User: A lone tryptophan sits in the binding site of my target, the terminase from Faecalibaculum rodentium.

Target: MKAKSKEFYKKRIIKDMTELGIYRPQFDQQIEQLAMTYYMRDLNLQQWEEADGFAQFIPYTNKAGATNISKHPGYLNNLQYGEQILKYLKSLGLTPTDAKKLNISLDTESDDFDDFVT

Starting minibinder: SDELEKEIDKLVDEEFSVSNLSSELKNLLEDIVEVFKYMFRNVVRNIVKEAIKNAEDEKERKKKIKEQKKFIKEQAKEMQKDLLKLLKQFLGLQ

Structure prediction before any mutation:
């Protein structure tokens, strides 16, 4: 995977916000931060693939002789970027069909995810 | 190698499933979900390649891949758990 330019991500964000009718210049700073976060996430994926071939885990052996696995820093970084991207999307009202509706009425029961997983 | 890539795709489809996301949630989170699937595909590729690097024939390769299926399932569960945690935080779910 090759990371795109920050301007590519910014252009995509502004296009999405414009199509939803929610773009305003007051959001430009948050849009820049979101674009940077997308860029850094994809750069992390690119560097992880180039350096370690997407190794997800680093094996180690504890003092008892058992072999354990810890998550690769590239994977952990992707989780952090994902979390930050979602926070920015929420703050900008970028939701699937109605940004204001989602921001206002996000009152979903905790068990709804069981339908998603199975 | 085309056959190996097809086997990897099959393992990914069998073990990493985020099917049944609502269409609305899927569209919003398609980017994040796609990144997780991409990462998992590459995790499986690395597990398979390491398992078969010293295999001498196709029979031994198939045996070594079969031995990894439990570990692949464990990785899928862990990645799905991480993905669900992100989605729940975004939606304000507990």

How do they meet?

Reply: All structures and outcomes here are computed, not measured. On the binder's second helix, Met39 lies against that tryptophan, target Trp48, while Asp31 forms a salt bridge with target Arg41. The binder's third helix adds contacts with target Ile69, Tyr75 and Leu86.

User: What happens in a trial of V35N with F36R?

Reply: The pair underperforms the start in silico and is dropped. Binder Asn35 keeps valine's contact with target Arg41 and trades Leu45 for a hydrogen bond to Asn78. Binder Arg36 still touches target Leu79, and the pose shifts. A charge beside leucine may be costly, but neither mutation is tested alone.

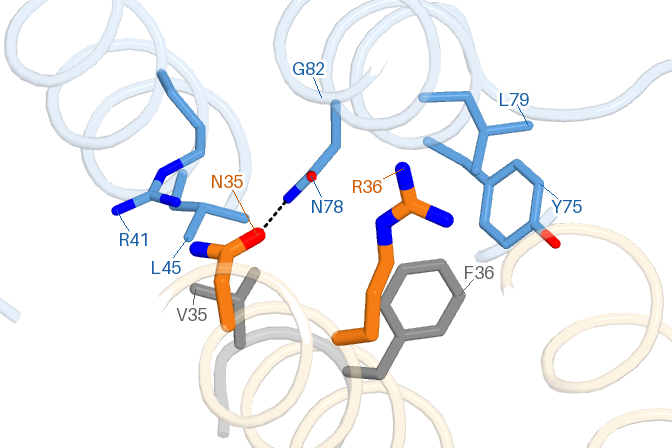
V35N and F36R, with old side chains gray, new ones orange, and target residues including Arg41, Asn78 and Leu79 blue. Only one of the repeated predictions is pictured each time, with dashes for its possible hydrogen bonds; the discussion ignores those that don't recur across predictions.

User: What about L28F and D31A?

Reply: Together they are predicted to be deleterious, so the start remains the working design. Binder Leu28 rests on target Leu94, whereas phenylalanine finds no stable partner in the shifted pose. Binder Ala31 touches target Tyr38 and hydrogen-bonds to Arg41 through its backbone, but cannot keep the salt bridge. A new bridge from binder Glu30 to target Arg12 apparently does not compensate.

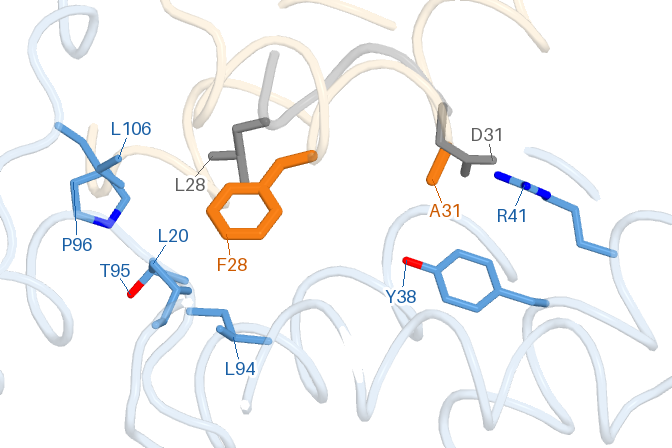
L28F and D31A near target Tyr38, Arg41 and Leu94.

User: And N46S alone?

Reply: It outperforms the start in silico and becomes the working design. Binder Asn46 lies against target Phe54 and hydrogen-bonds to its backbone, while serine only grazes Phe54, Ala55 and Ile58. As the pose shifts, binder Phe36 meets target Tyr75, and binder Leu84 moves from target Phe113 to Leu106. The local contacts do not explain the gain; perhaps the smaller side chain lets the helices settle better.

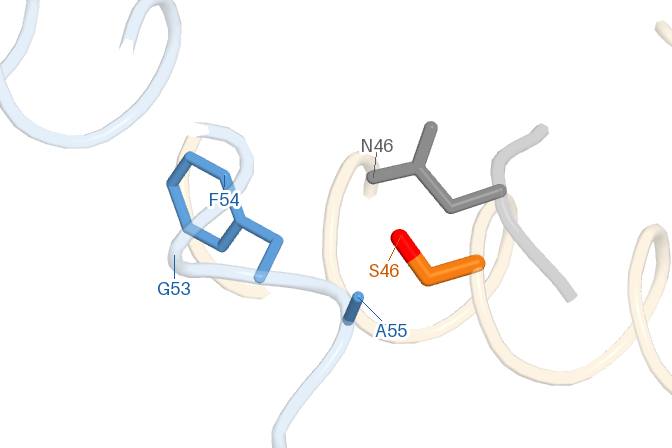
N46S beside target Gly53, Phe54 and Ala55.

User: How do L84F and Q89N fare?

Reply: They are predicted to be neutral and are not kept. Binder position 84 exchanges target Leu106 for Thr108 and Phe116, while position 89 loses its backbone hydrogen bond to target Lys90. The changes may offset each other, or each may matter little.

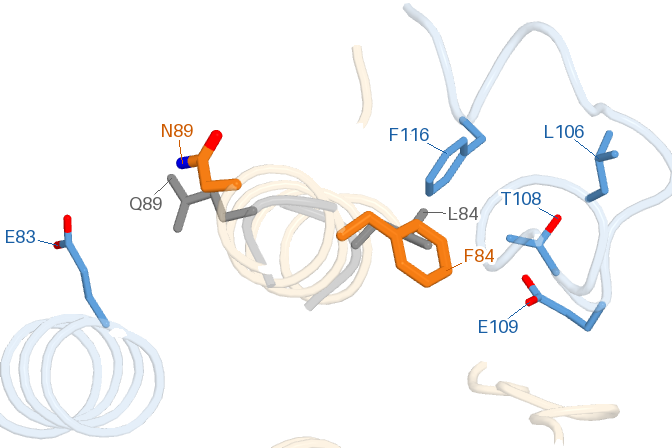
L84F and Q89N with target Glu83, Leu106, Thr108 and Phe116.

User: What does K81I do?

Reply: It performs about level with the working design in silico, so lysine stays. Neither side chain at this third-helix position holds a contact with the target, which probably explains the indifference.

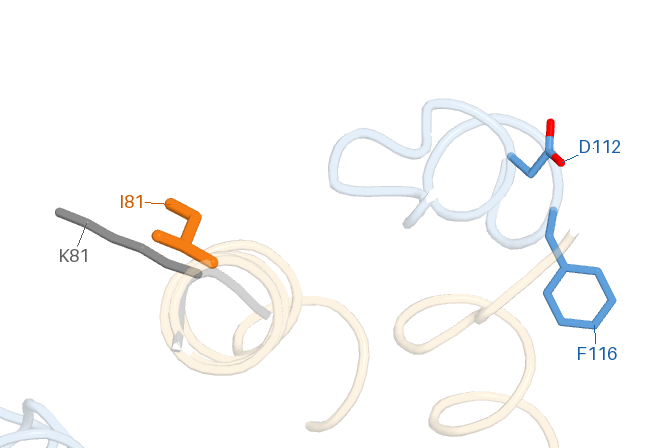
K81I with target Asp112 and Phe116.

User: What about S22D with Q89M?

Reply: This variant underperforms by a wide margin in silico and is discarded. Beforehand, binder Ser22, in a loop, touches target Leu102, and the backbone of binder Gln89 bonds to target Lys90. Afterwards the binder cannot be placed reliably, so there are no new contacts to explain the drop.

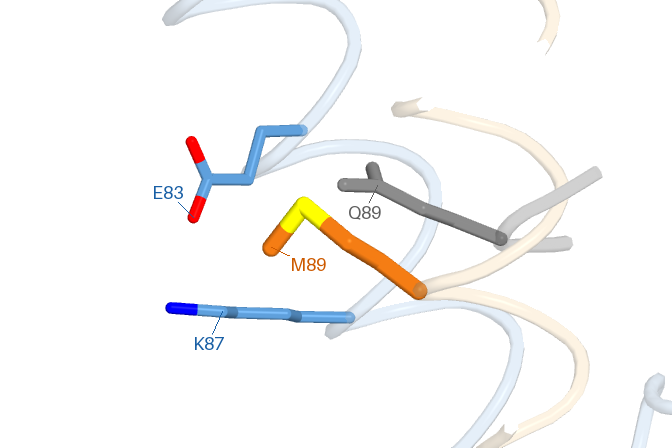
Q89M with target Glu83 and Lys87.

User: How does E14K combined with V35N turn out?

Reply: The combination is predicted to be beneficial, and both mutations join N46S. Binder Asn35 again swaps target Leu45 for a hydrogen bond to Asn78. On the first helix, Glu14 has no steady partner, whereas Lys14 brushes target Asp112. The pose shifts, bringing binder Glu7 and Ile8 onto target Phe116, and binder Leu11 onto target Phe113.

A positive charge plausibly suits this acidic tail of the target. The result also casts suspicion on F36R in the first trial, although the backgrounds differ and V35N is not isolated.

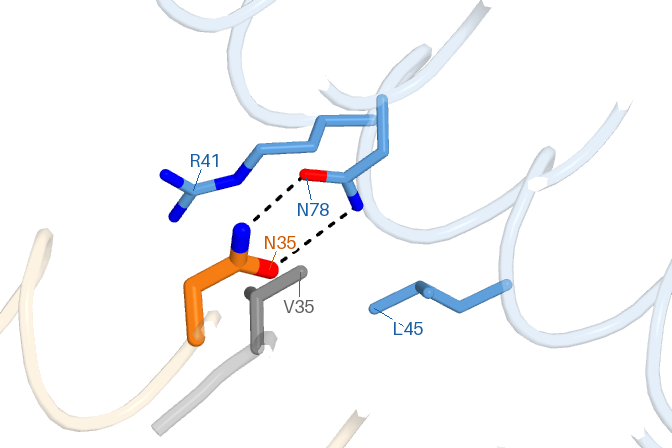
V35N among target Arg41, Leu45 and Asn78.

User: And V18I with N42L?

Reply: The predicted effect is neutral, leaving the working design unchanged. Binder loop residue 18 touches target Ile104 either way. Binder Leu42 leaves target Phe54 for Trp48 and Glu49, and binder Arg45 gains a salt bridge to that glutamate. Meanwhile binder Lys69 and Lys73 lose contacts with the target's tail phenylalanines, possibly cancelling any gain.

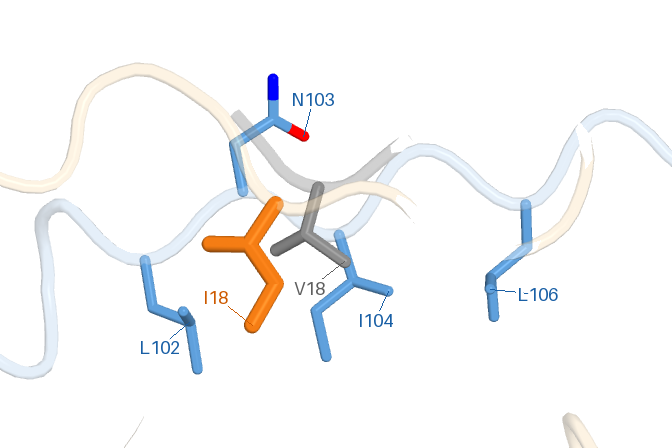
V18I near target Leu102, Asn103, Ile104 and Leu106.

User: What comes of M39I and N42Q?

Reply: They outperform the working design in silico and are both carried forward. Binder Ile39 meets the same target residues as methionine: Leu45, Trp48, Tyr75 and Asn78. Binder Gln42, like asparagine, lies against target Phe54. Farther along the helix, binder Ile47 gains target Phe57, and binder Glu50 gains packing and a hydrogen bond with target Tyr60. The stiffer isoleucine or the longer glutamine might seat the helix better, but this trial cannot separate them.

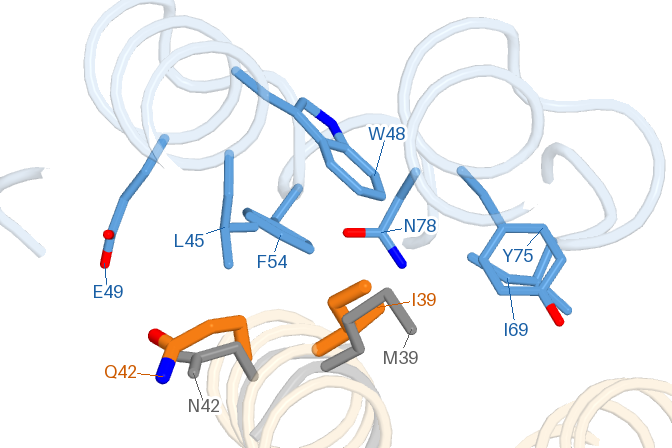
M39I and N42Q with target Leu45, Trp48, Phe54 and Tyr75.

User: How about E78Y and L93F?

Reply: These are predicted to be deleterious and are set aside. Binder position 78 moves from target Ser70 to Asn68, and binder Phe93 rests on target Ala99, which leucine only skims. However, binder Ile39 loses target Tyr75, and binder Val43 and Ser46 lose target Phe54. Those second-helix losses may outweigh the contacts gained.

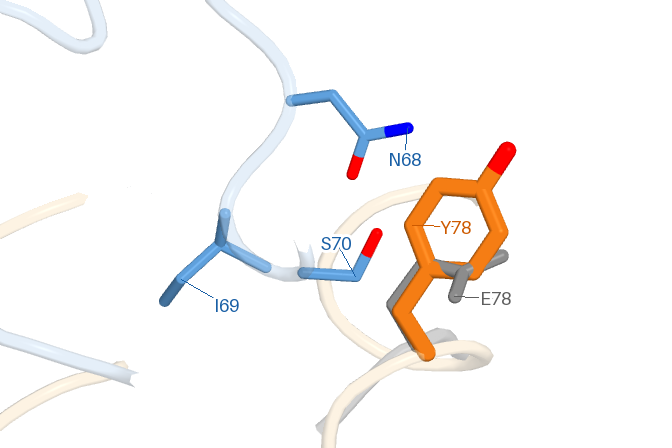
E78Y beside target Asn68, Ile69 and Ser70.

User: What happens with L28A and F90L?

Reply: The variant underperforms in silico, so neither is kept. Binder Ala28 retains target Leu89 but no longer reaches Leu94. Binder Phe90 spans target Leu86, Leu89, Lys90, Thr95 and Pro96, of which leucine keeps only Leu86 and Thr95. Both mutations shrink side chains on the same largely hydrophobic patch, probably leaving it underfilled.

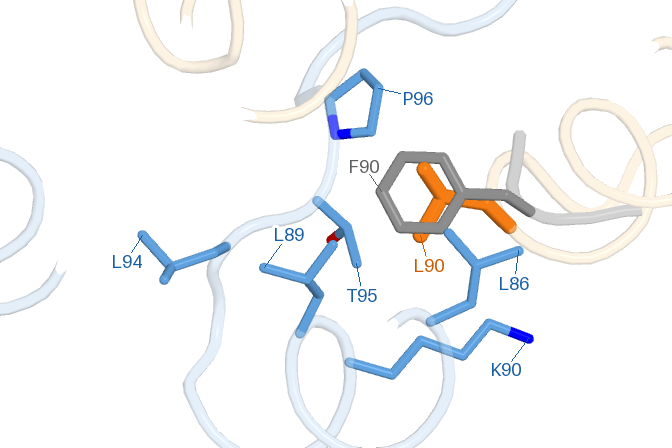
F90L with target Leu86, Leu89, Lys90, Thr95 and Pro96.

User: And L28I with Q75V?

Reply: In silico they roughly match the working design, which stays. Binder Ile28 preserves the contacts with target Leu89 and Leu94. Binder Gln75 touches target Ile69 and hydrogen-bonds to its backbone; valine's side chain cannot make that bond and leans on target Phe57 instead.

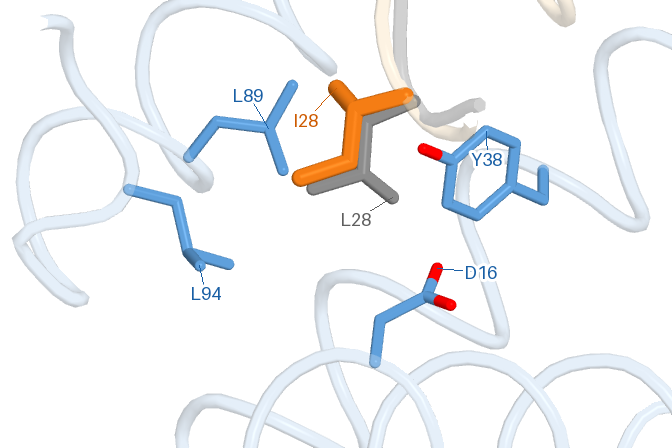
L28I with target Asp16, Tyr38, Leu89 and Leu94.

User: What does Q75V do by itself?

Reply: It too is predicted to be neutral and is not adopted. The same exchange of target Ile69 for Phe57 appears, suggesting that nonpolar packing can stand in for the hydrogen bond. Comparison with the previous trial implies that L28I makes little difference.

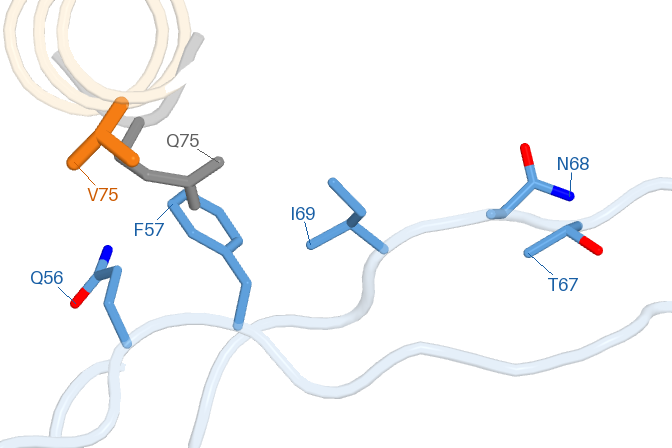
Q75V near target Phe57, Asn68 and Ile69.

User: How do E15V and V44A compare?

Reply: The prediction is neutral, and the working design stands. Binder Val15 touches target Phe113 as glutamate does, so that contact seems not to need a charge. Binder Ala44 gives up only a glancing contact with target Phe116.

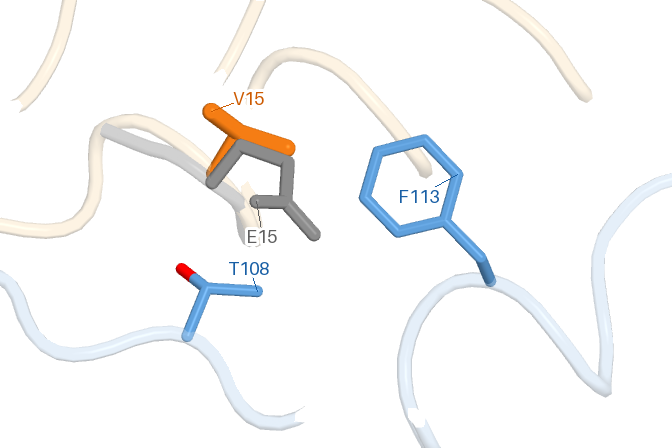
E15V with target Thr108 and Phe113.

User: What about L11M with F36A?

Reply: This pair underperforms in silico and is rejected. Binder Leu11 lies against target Phe113 and Phe116, and binder Phe36 against target Tyr75, but neither replacement holds a target contact. Binder Ile8 also loses target Phe116. Packing is lost in separate aromatic regions, and either could account for the decline.

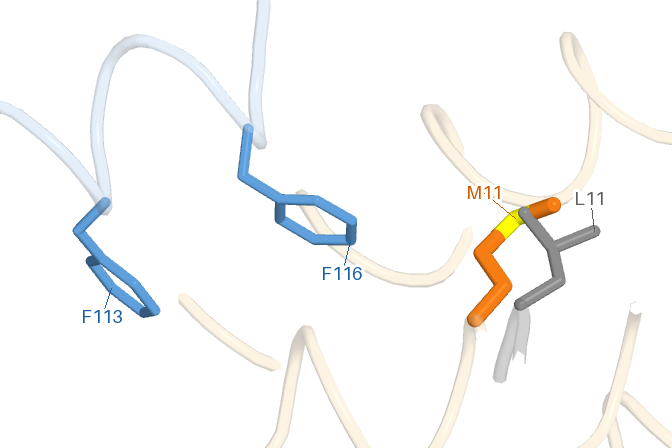
L11M with target Phe113 and Phe116.

User: And L29D with E78P?

Reply: They are predicted to be strongly deleterious and are not kept. Binder position 29 has no stable target contact before or after, Pro78 loses glutamate's contact with target Ser70, and the binder adopts a different pose. The cause may lie in its own fold, since proline disrupts helices and aspartate could disturb packing between them.

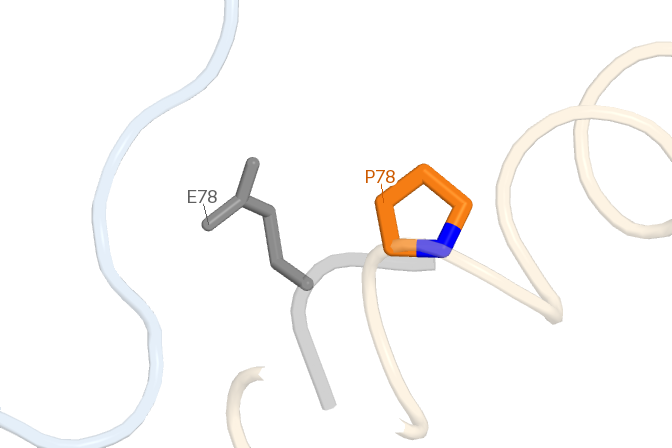
E78P, with the old binder laid onto the new pose and no target residue close enough to draw.

User: Which design comes out best overall?

Reply: The one carrying E14K, V35N, M39I, N42Q and N46S. It far outperforms the start in silico, and its interface is predicted with confidence.

Its sequence: SDELEKEIDKLVDKEFSVSNLSSELKNLLEDIVENFKYIFRQVVRSIVKEAIKNAEDEKERKKKIKEQKKFIKEQAKEMQKDLLKLLKQFLGLQ

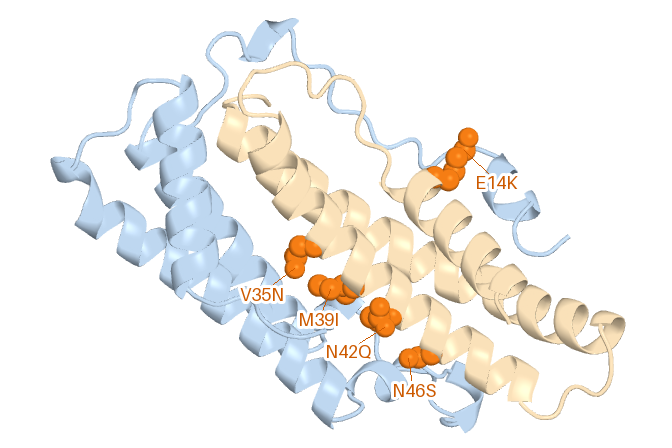
The whole final complex, with the target pale blue, the binder pale orange and side chains that differ from the start as orange spheres.

User: So what does this target want from a binder?

Reply: The predictions favor a second helix that matches a mixed surface. Binder Ile39 supplies hydrophobic packing against target Trp48 and Tyr75, with Phe36 also on that tyrosine. Binder Asp31 pairs with target Arg12 and Arg41, and binder Asn35 hydrogen-bonds to target Asn78. Beside target Phe54 sit binder Gln42 and the small Ser46, the only replacement predicted to help on its own.

Around target Leu89 and Leu94, the models favor leucine or isoleucine at binder position 28, with the broad ring of binder Phe90 nearby. The target's tail appears to suit hydrophobic binder Ile8 and Leu11 against its phenylalanines, and a positive Lys14 opposite target Asp112.

The predictions disfavor variants that shrink binder residues 28, 36 or 90, put phenylalanine at 28, arginine at 36 or methionine at 11, remove the charge at 31, or add rings at 78 and 93. The largest drops accompany aspartate at 22 with methionine at 89, and aspartate at 29 with proline at 78. All these cautions come from paired mutations, so the blame on any single one remains an inference.